The target is a 4'-phosphopantetheinyl transferase superfamily protein from Alphaproteobacteria.

Target sequence: MAIAVEACLAALDVGAPTRTKLADLLSPDERARACAFHSEQHRSRYIVRRGRLRELLAQRLGKKPQAIDLTNNAFGKPSLVDGPLCFNLSHSRATALYVMARGVEVGCDIEWRLPELASRRVADWLFSAGERAALDSLQGDAWLEGFFNCWTRKEAVLKGRGRGLSQPFDFDVSLRPGEPATILRGAGGWSLRALEPMPGLHAAIAVQAEDWQLLSSC

Starting nanobody, numbered sequentially along the chain: QVQLQESGGGLVQAGGSLRLSCAASGRTGSIYINGWFRQAPGKEREFVAAIRAAGGATNYADSVKGRFTISRDNAKNTVYLQMNSLKPEDTAVYYCAARVRDLDGLLPDYWGQGTQVTVSS

Predicted structure:
């Protein structure tokens, strides 16, 4: 049977009743962190982002959201203290992506396509030689699309592996606009899926499995 | 929101060693990746070395592999570049850089002011 991988997109700008409900789900540490934000917008988005995470995990674990026991591994990847449910999350402005699967590691990344965050110099320290060569074959808007395709797909794999990667250059991902997301070299045992949830919003999902089915949730 | 300050540059003879430091201040817990770049007169700025904050994975330009080592001291929020077996071709202004995950989830870059390294023959 194919492994089921669930993905959920969530808006982080919500009405006050929803935000208040989600705030009640947070741990004492998360509430303290929320209170430390100076910006009301960032505080609100954090509450929503963490509350939604707790809801999604609770539904899959048959627990109350407040009872979910979250930790980070030695390398900062969030995880559950107990159980076989793996997850990853990413956000960009007011949009969050959550990915969950049992028994396999997962990673995800979501990024708005913002020209000011892309440059040849950034590609030099983040992308492999093969990826840079592919990117060099592109111009204008296609180059910018290719940059964020590469960025999100590499980040999804890196985040899925936690700290297991020796270098970001030890694998290649596809990047050309219109080309399916795939791992072209390295990172054996991992596979990719790309999404464009909204125009200009890049998303990628990496799974430590060859055969799996993406299920939309939430 | 992150400030970077390089130090340790100077004049050294070919074959010698230097250790560059990059002290980070401000919202340093959000640093995603640190890097060193260099710019020789009349040339474009080029990549030298990078280290990811999570995992400590490193990468090097081919021209410096085996001679340079990047490292990070998380307690001091400081990144180092140990440069050994220096050559006149290594003469450049060395810049520290950080890519930071901000509160919006975006990844802006921050740069130091640079430190001069001069390798005499």
């Amino acid at each position: 049977m194919a492994i089921a991988v669930e993905a959920c997109l969530a808006a982080l700008d919500v009405g006050a009743p929803t935000r208040t409900k989600l705030a009640d789900l947070l741990s004492p540490d998360e509430r303290a962190r929320a209170c430390a934000f100076h910006s009301e917008q960032h505080r609100s988005r954090y509450i929503v982002r963490r509350g939604r995470l707790r809801e999604l995990l609770a539904q899959r674990l048959g627990k109350k959201p407040q009872a979910i026991d979250l930790t980070n591994n030695a390398f900062g990847k969030p995880s559950l203290v107990d159980g076989p449910l793996c997850f990853n999350l990413s956000h960009s402005r007011a949009t969050a992506l959550y990915v969950m699967a049992r028994g396999v590691e997962v990673g995800c990344d979501i990024e708005w396509r913002l020209p000011e965050l892309a440059s040849r110099r950034v590609a030099d320290w983040l992308f492999s030689a093969g990826e840079r060569a592919a990117l060099d074959s592109l111009q204008g808007d296609a180059w910018l699309e290719g940059f964020f395709n590469c960025w999100t797909r590499k980040e999804a794999v890196l985040k899925g592996r936690g700290r297991g990667l020796s270098q970001p250059f030890d694998f290649d991902v596809s990047l050309r606009p219109g080309e399916p997301a795939t791992i072209l070299r390295g990172a054996g045992g991992w596979s990719l899926r790309a999404l464009e949830p909204m125009p200009g919003l890049h998303a990628a999902i990496a799974v430590q499995a060859e055969d799996w089915q993406l299920l939309s949730s939430c | 929101q992150v400030q970077l300050q390089e130090s340790g540059g100077g004049l050294v003879q070919a074959g010698g060693s230097l250790r560059l430091s990059c002290a980070a201040s401000g919202r340093t817990g959000s640093i995603y990746i640190n890097g060193w770049f260099r710019q020789a007169p009349g040339k474009e700025r080029e990549f030298v070395a990078a280290i990811r904050a999570a995992g400590g994975a490193t990468n090097y330009a081919d021209s410096v592999k085996g001679r340079f080592t990047i490292s990070r001291d998380n307690a001091k929020n400081t990144v180092y570049l140990q440069m050994n077996s220096l050559k006149p071709e290594d003469t450049a202004v060395y810049y520290c850089a950080a890519r930071v995950r901000d509160l919006d989830g975006l990844l802006p870059d921050y740069w130091g002011q640079g430190t001069q390294v001069t390798v005499s023959s």

Every structure and binding outcome described here is a computational prediction, not a measurement.

## Step 1: R52W/A54S

Both edits lie in the binder's CDR2, where R52 forms a salt bridge with target E155 and A54 grazes target F75 and R163. The variant is predicted to bind much more weakly than its parent, the starting design, and is dropped. W52 rests on target P168, while S54 finds no steady partner. Binder Y32 also loses its hydrogen bond to E155, and binder R101 its salt bridge to target E111. Nonpolar contact probably cannot repay these polar losses.

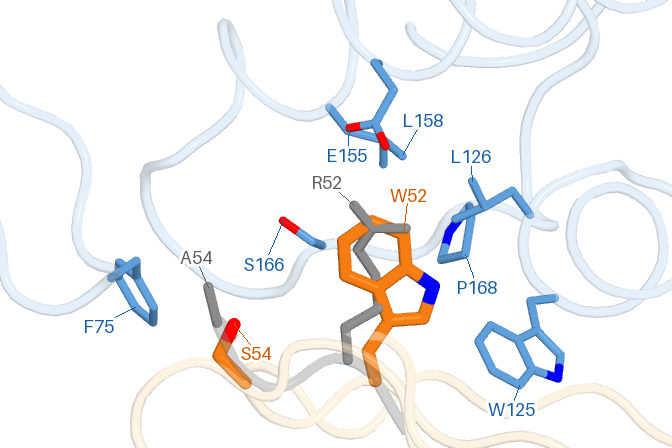
R52W/A54S near target F75, E155 and P168, with old side chains in gray, new ones in orange and target residues in blue. Dashes in these pictures mark polar contacts in a single prediction; the text follows the consensus of the predictions, so the two can differ.

## Step 2: R99L/P108K

In CDR3, R99 lies against target V122 and W125, and P108 has no lasting contact. This pair is predicted to bind more tightly and becomes the parent. The pose shifts: L99 stays on W125, and binder R101, L107 and D109 gain contacts with target W151, V122 and R121, respectively. Leucine plausibly suits this nonpolar patch better than a charged arginine, although K108 may contribute despite having no steady partner.

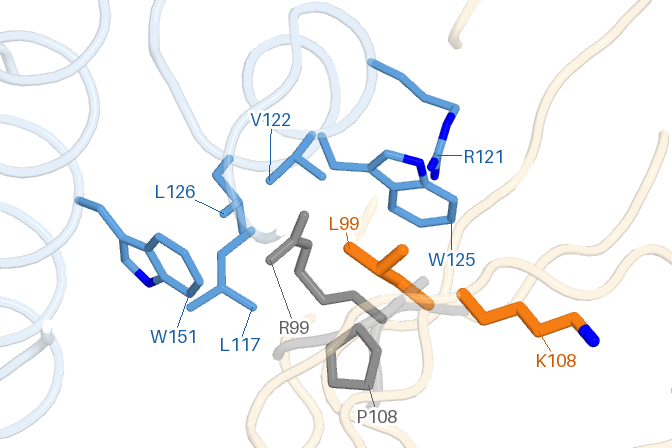
R99L/P108K beside target R121, V122, W125 and W151.

## Step 3: A57P/D104Y

A57 in CDR2 brushes target L158, Q167 and F169. D104 in CDR3 hydrogen-bonds to target H42 and, through its backbone, to target R93. Predicted binding is much weaker, so the parent stays. P57 leans on L158 and F169, but binder R52 leaves L158, and Y104 keeps only the backbone bond. A bulky ring may fit the polar site at H42 poorly, or proline may strain CDR2.

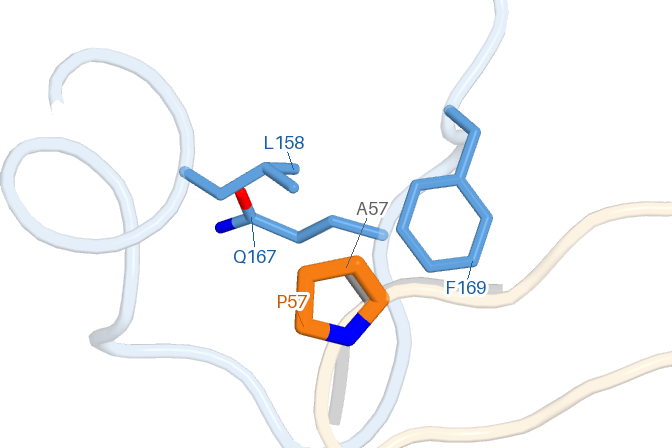
A57P with target L158, Q167 and F169.

## Step 4: G56E/L106I

G56 in CDR2 has no regular partner, while L106 in CDR3 touches target E116 and L117. The variant is predicted to bind about as tightly as the parent, which is retained. E56 reaches target F75, and I106 holds L117 but lets go of E116. Isoleucine seems to preserve the useful nonpolar contact, and the added one at F75 brings no evident net gain.

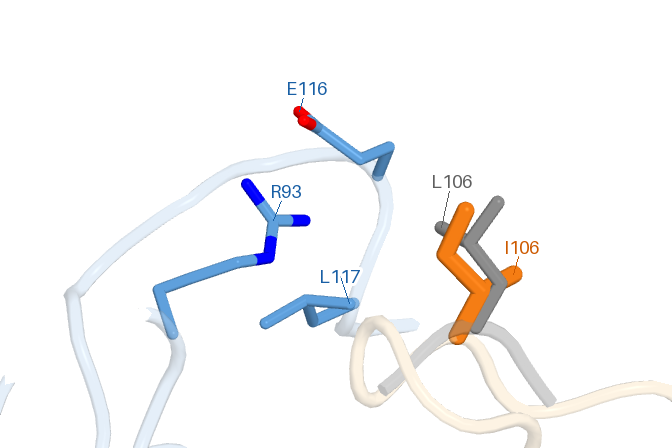
L106I with target R93, E116 and L117.

## Step 5: D104Y/D109W

These edits remove two CDR3 aspartates: D104, bonded to target H42 and R93, and binder D109, which forms a salt bridge with target R121. The result is predicted to bind much more weakly and is discarded. No reliable pose emerges, so the new contacts cannot be read. Replacing two small acids with large aromatics plausibly disrupts the loop's polar anchoring.

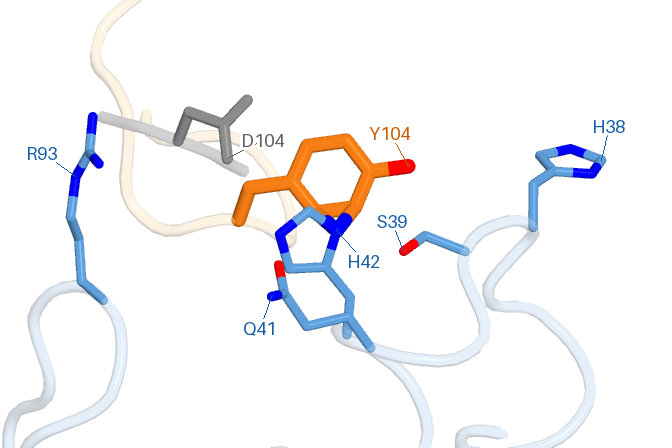
D104Y near target Q41, H42 and R93.

## Step 6: G56L/R101H

G56 offers the target no steady contact, whereas R101 in CDR3 pairs with target E111 and lies along target W151. With these edits the nanobody is predicted to bind more weakly, and the parent stands. L56 meets target F75 and makes a backbone hydrogen bond to target S166. H101, however, has no stable partner, and binder L107 loses target V122. Histidine is probably too short and too rarely charged to replace arginine.

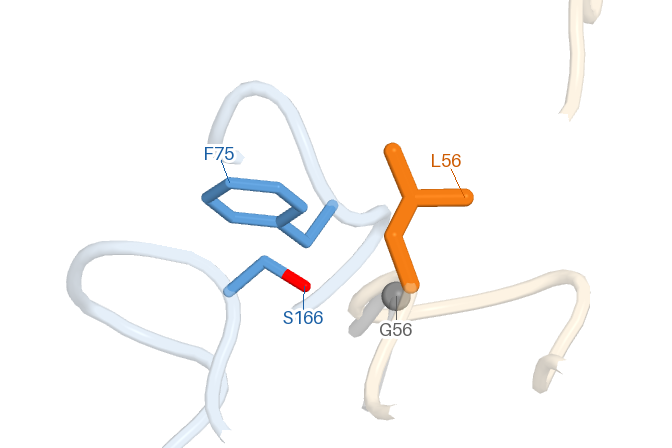
G56L with target F75 and S166.

## Step 7: L99F/L103T

Within CDR3, L99 sits on target W125, and L103 on target F37 and H42. The prediction is for weaker binding, and neither edit is kept. F99 covers target V122 as well as W125, and T103 retains both partners while adding a hydrogen bond to H42. Binder R101 loses target W151, but other contacts are gained, so the contacts do not readily explain the decline.

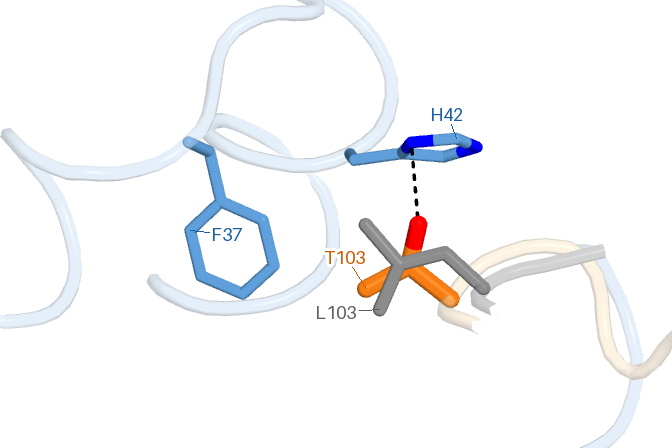
L103T with target F37 and H42.

## Step 8: R52N/D109Y

Binder R52 bridges to target E155 and touches target L158, while binder D109 pairs with target R121. This combination is predicted to bind much more weakly and is set aside. The nanobody adopts a different pose, with N52 bonded to the backbone of target A74. Y109 lies against target L126, E155 and L165 and hydrogen-bonds to E155. Losing two separate salt bridges likely undermines the parent's orientation.

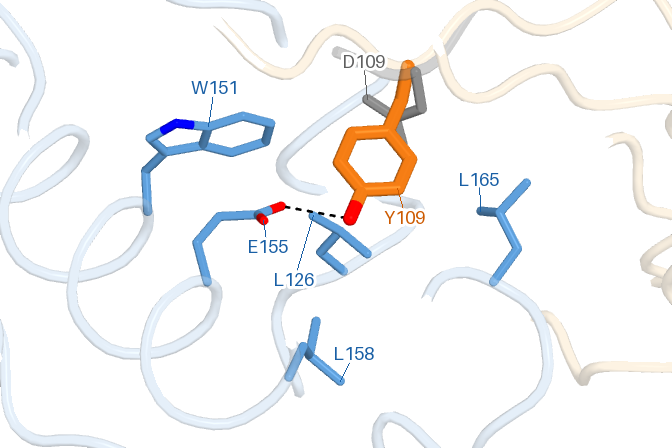
D109Y near target L126, E155 and L165, with the old binder laid onto the new pose.

## Step 9: L99N/D104N

Here two CDR3 residues become asparagine: L99, which rests on target W125, and D104, which bonds to target H42 and R93. The variant is predicted to bind more weakly, leaving the parent in place. Both asparagines keep those contacts, though binder R101 loses target W151. The cost may lie in placing a polar amide against tryptophan, or in removing a negative charge from a region rich in target arginines.

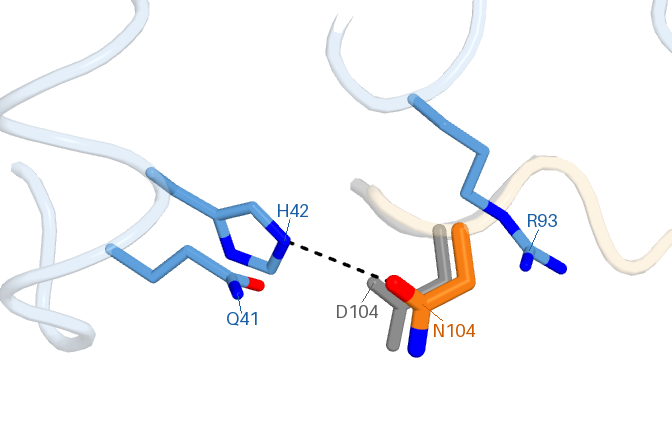
D104N with target Q41, H42 and R93.

## Step 10: G35F/N59Q

G35 in CDR1 only skims target W125, and N59 in CDR2 touches target F169. Much weaker binding is predicted, and the pair is dropped. Q59 keeps F169, and F35 presses against target W125 and L126. The pose shifts, binder I33 and A97 lose W125, and binder K65 loses a salt bridge to target D170. The new ring probably intrudes on the space that receives W125.

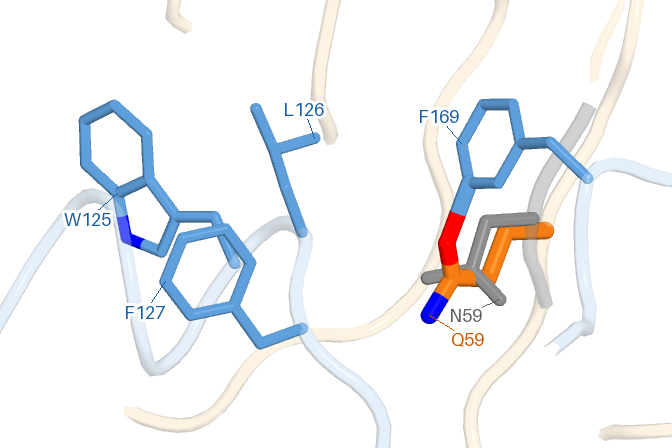
N59Q with target W125, L126, F127 and F169.

## Step 11: R101H/L107V

In CDR3, R101 engages target E111 and W151, and L107 spans target V122 and W151. The shortened side chains give a design predicted to bind more weakly, so the parent remains. In a shifted pose, H101 again lacks a steady partner and V107 reaches only W151. Both positions seem to need length, although their effects are not separated here.

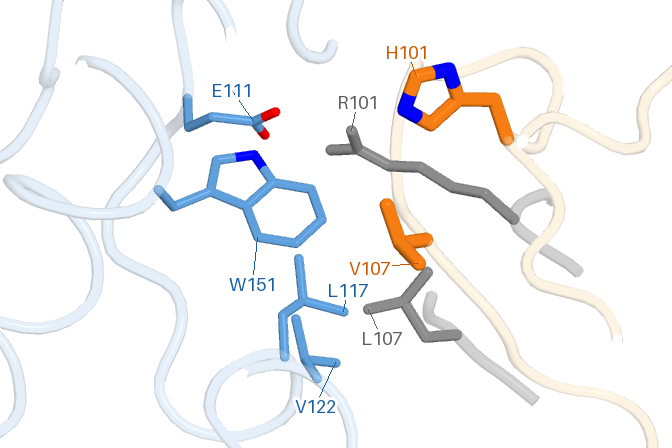
L107V/R101H with target E111, V122 and W151.

## Step 12: N59R/L107M

N59 of CDR2 lies against target F169, and L107 of CDR3 against target V122 and W151. The new design is predicted to bind more tightly and takes over as parent. R59 hydrogen-bonds to the backbone of target D124 and W125 and touches target F169 and D170, despite nearing the like charge of target R132. M107 keeps both of leucine's partners. The gain could come from arginine's reach or from flexible methionine settling better on the nonpolar surface.

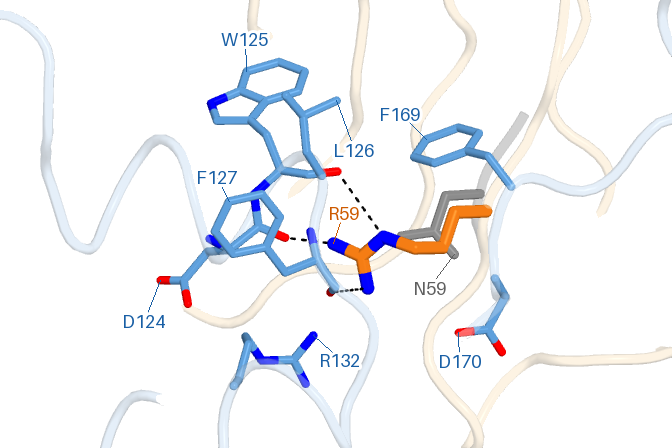
N59R with target D124, W125, R132, F169 and D170.

## Step 13: L106P/D109L

Binder L106 contacts target L117, and binder D109 makes its salt bridge with target R121. This variant is predicted to bind much more weakly and is not carried forward. P106 touches target E116 instead of L117, and L109 turns to target W125. Binder D104 also loses its backbone bond to target R93. Proline may distort CDR3 just as the loop gives up a charged anchor.

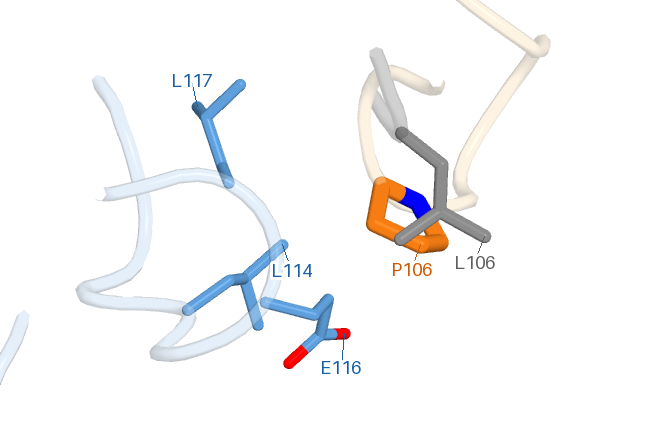
L106P with target L114, E116 and L117.

## Step 14: I33S/A54S

I33 in CDR1 touches target W125 and F169, while A54 in CDR2 grazes target F75. Together the serines are predicted to make the nanobody bind more tightly, and this becomes the parent. S33 stays against W125 and adds a hydrogen bond to it, and S54 meets target R163. The pose shifts, bringing binder framework residues F37 and F47 onto target R121 and D124, respectively. A smaller, polar residue at 33 may let W125 seat better, though either edit could contribute.

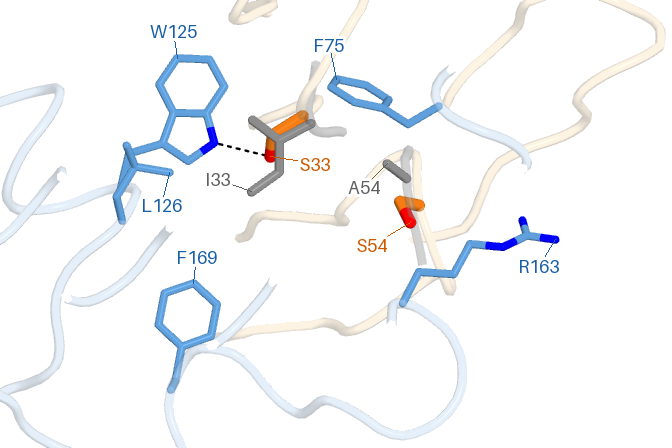
I33S/A54S with target F75, W125, R163 and F169.

## Step 15: N34V/A57S

N34 in CDR1 makes only slight contact with target W125, and A57 in CDR2 rests on target P168. Predicted binding is essentially unchanged, and the parent is kept. V34 remains marginal to W125, while S57 trades P168 for target S166. Both positions appear to tolerate these modest changes in size and polarity.

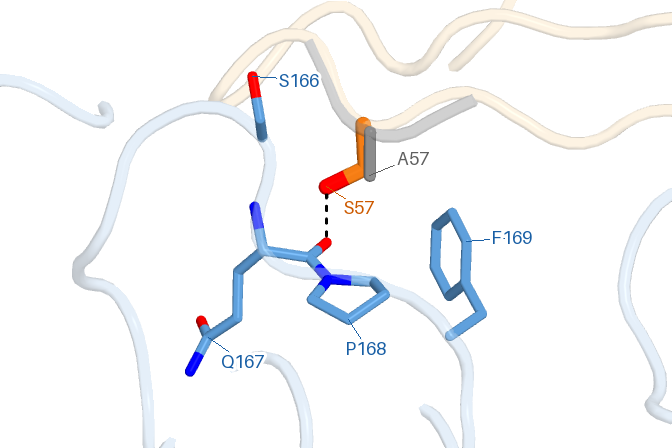
A57S with target S166, Q167, P168 and F169.

## Step 16: Y32N/L106W

Y32 in CDR1 lies against target W151 and E155 and hydrogen-bonds to the latter. L106 in CDR3 covers target L114 and L117. The edited nanobody is predicted to bind much more weakly and is discarded. N32 only brushes target L126, and W106 contacts target E116 and L117. Binder S33 loses its hydrogen bond to target W125, and binder R101 a salt bridge to E155. Removing tyrosine probably loosens this cluster, and tryptophan may be too bulky at 106.

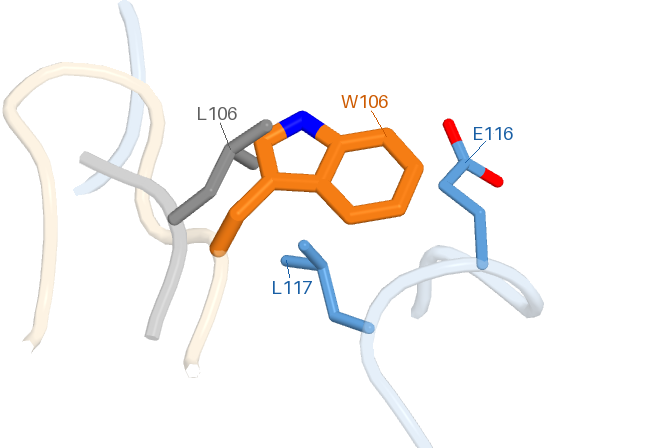
L106W with target E116 and L117, the old binder laid onto the new pose.

## Step 17: G35L/L103A

Binder G35 lies at the edge of contact with target W125. L103 in CDR3 touches target F37 and H42, and its backbone bonds to target H91. The pair is predicted to bind much more weakly, so the parent holds. A103 loses F37, and L35 gains no firm hold on W125. As the pose shifts, binder A97 leaves W125 and binder S33 loses its hydrogen bond to it. As in step 10, bulk at 35 seems to unseat this tryptophan.

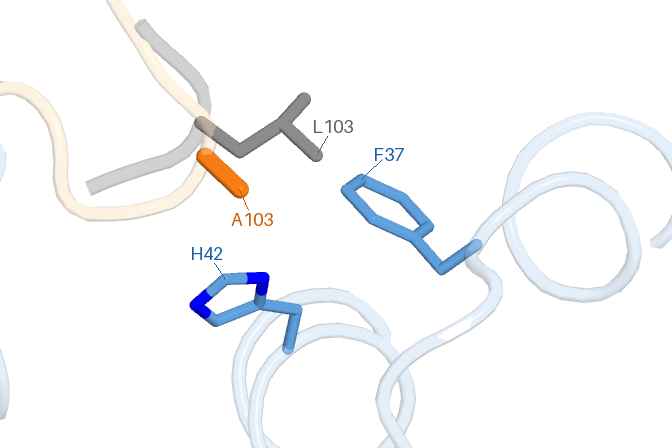
L103A with target F37 and H42.

## Step 18: R59N/L103D

Binder R59 bonds to the backbone of target D124, touches target F169 and sits near target R132. Binder L103 contacts target F37, H42 and H91. The variant is predicted to bind about as tightly as the parent, which stays. N59 keeps only F169, while D103 preserves all of leucine's contacts. Unless the edits offset each other, arginine is dispensable at 59, hinting that M107 mattered in step 12, and position 103 need not be hydrophobic.

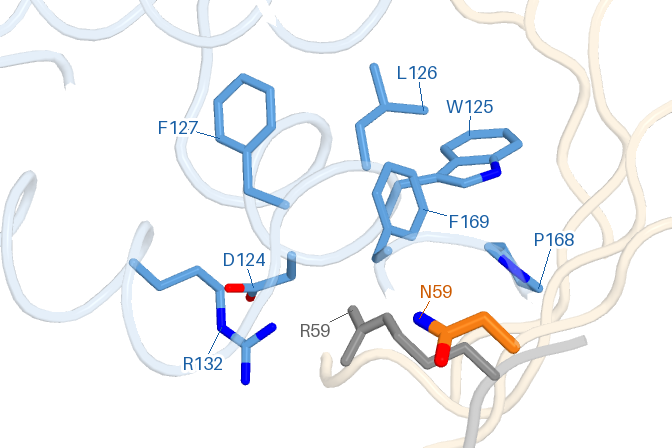
R59N with target D124, W125, R132 and F169.

## What the target asks of a binder

The best design comes from step 14 and carries I33S/A54S/N59R/R99L/L107M/P108K. It is predicted to bind much more tightly than the starting nanobody, with a confidently modelled interface.

Final sequence: QVQLQESGGGLVQAGGSLRLSCAASGRTGSIYSNGWFRQAPGKEREFVAAIRASGGATRYADSVKGRFTISRDNAKNTVYLQMNSLKPEDTAVYYCAALVRDLDGLMKDYWGQGTQVTVSS

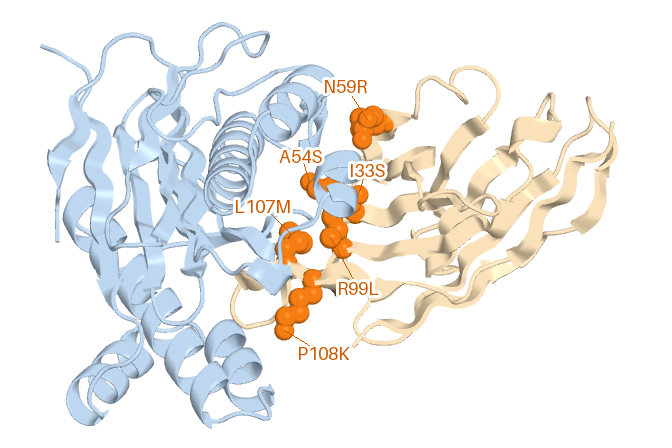
The final complex, with the target in pale blue, the binder in pale orange and side chains that differ from the start as orange spheres.

The predictions favor a close-fitting pocket for target W125, built from binder S33, F37, F47, A97 and L99. They prefer a small hydrogen-bonding residue at 33, a medium aliphatic one at 99 and glycine at 35. Target W151 and its acidic neighbors are best met by binder Y32, a long nonpolar residue such as M107, and R101, which in the final model bridges to target D109, E111 and E155.

Elsewhere in CDR3, the models favor aspartate at 104, facing target H42, R45 and R93, and leucine or isoleucine at 106, against target L117. At 103, leucine or aspartate is accommodated beside target F37 and H42. Binder positions 34, 56, 57 and 59 allow some variation.

Because edits come in pairs, individual effects remain uncertain. Even so, the predictions argue against bulk at binder 35, aromatics at 104 or 106, proline at 57 or 106, and shortening Y32 or R101. They also favor keeping binder R52 and D109, although the final model lacks their earlier salt bridges. A new contact rarely appears to pay when it displaces established ones.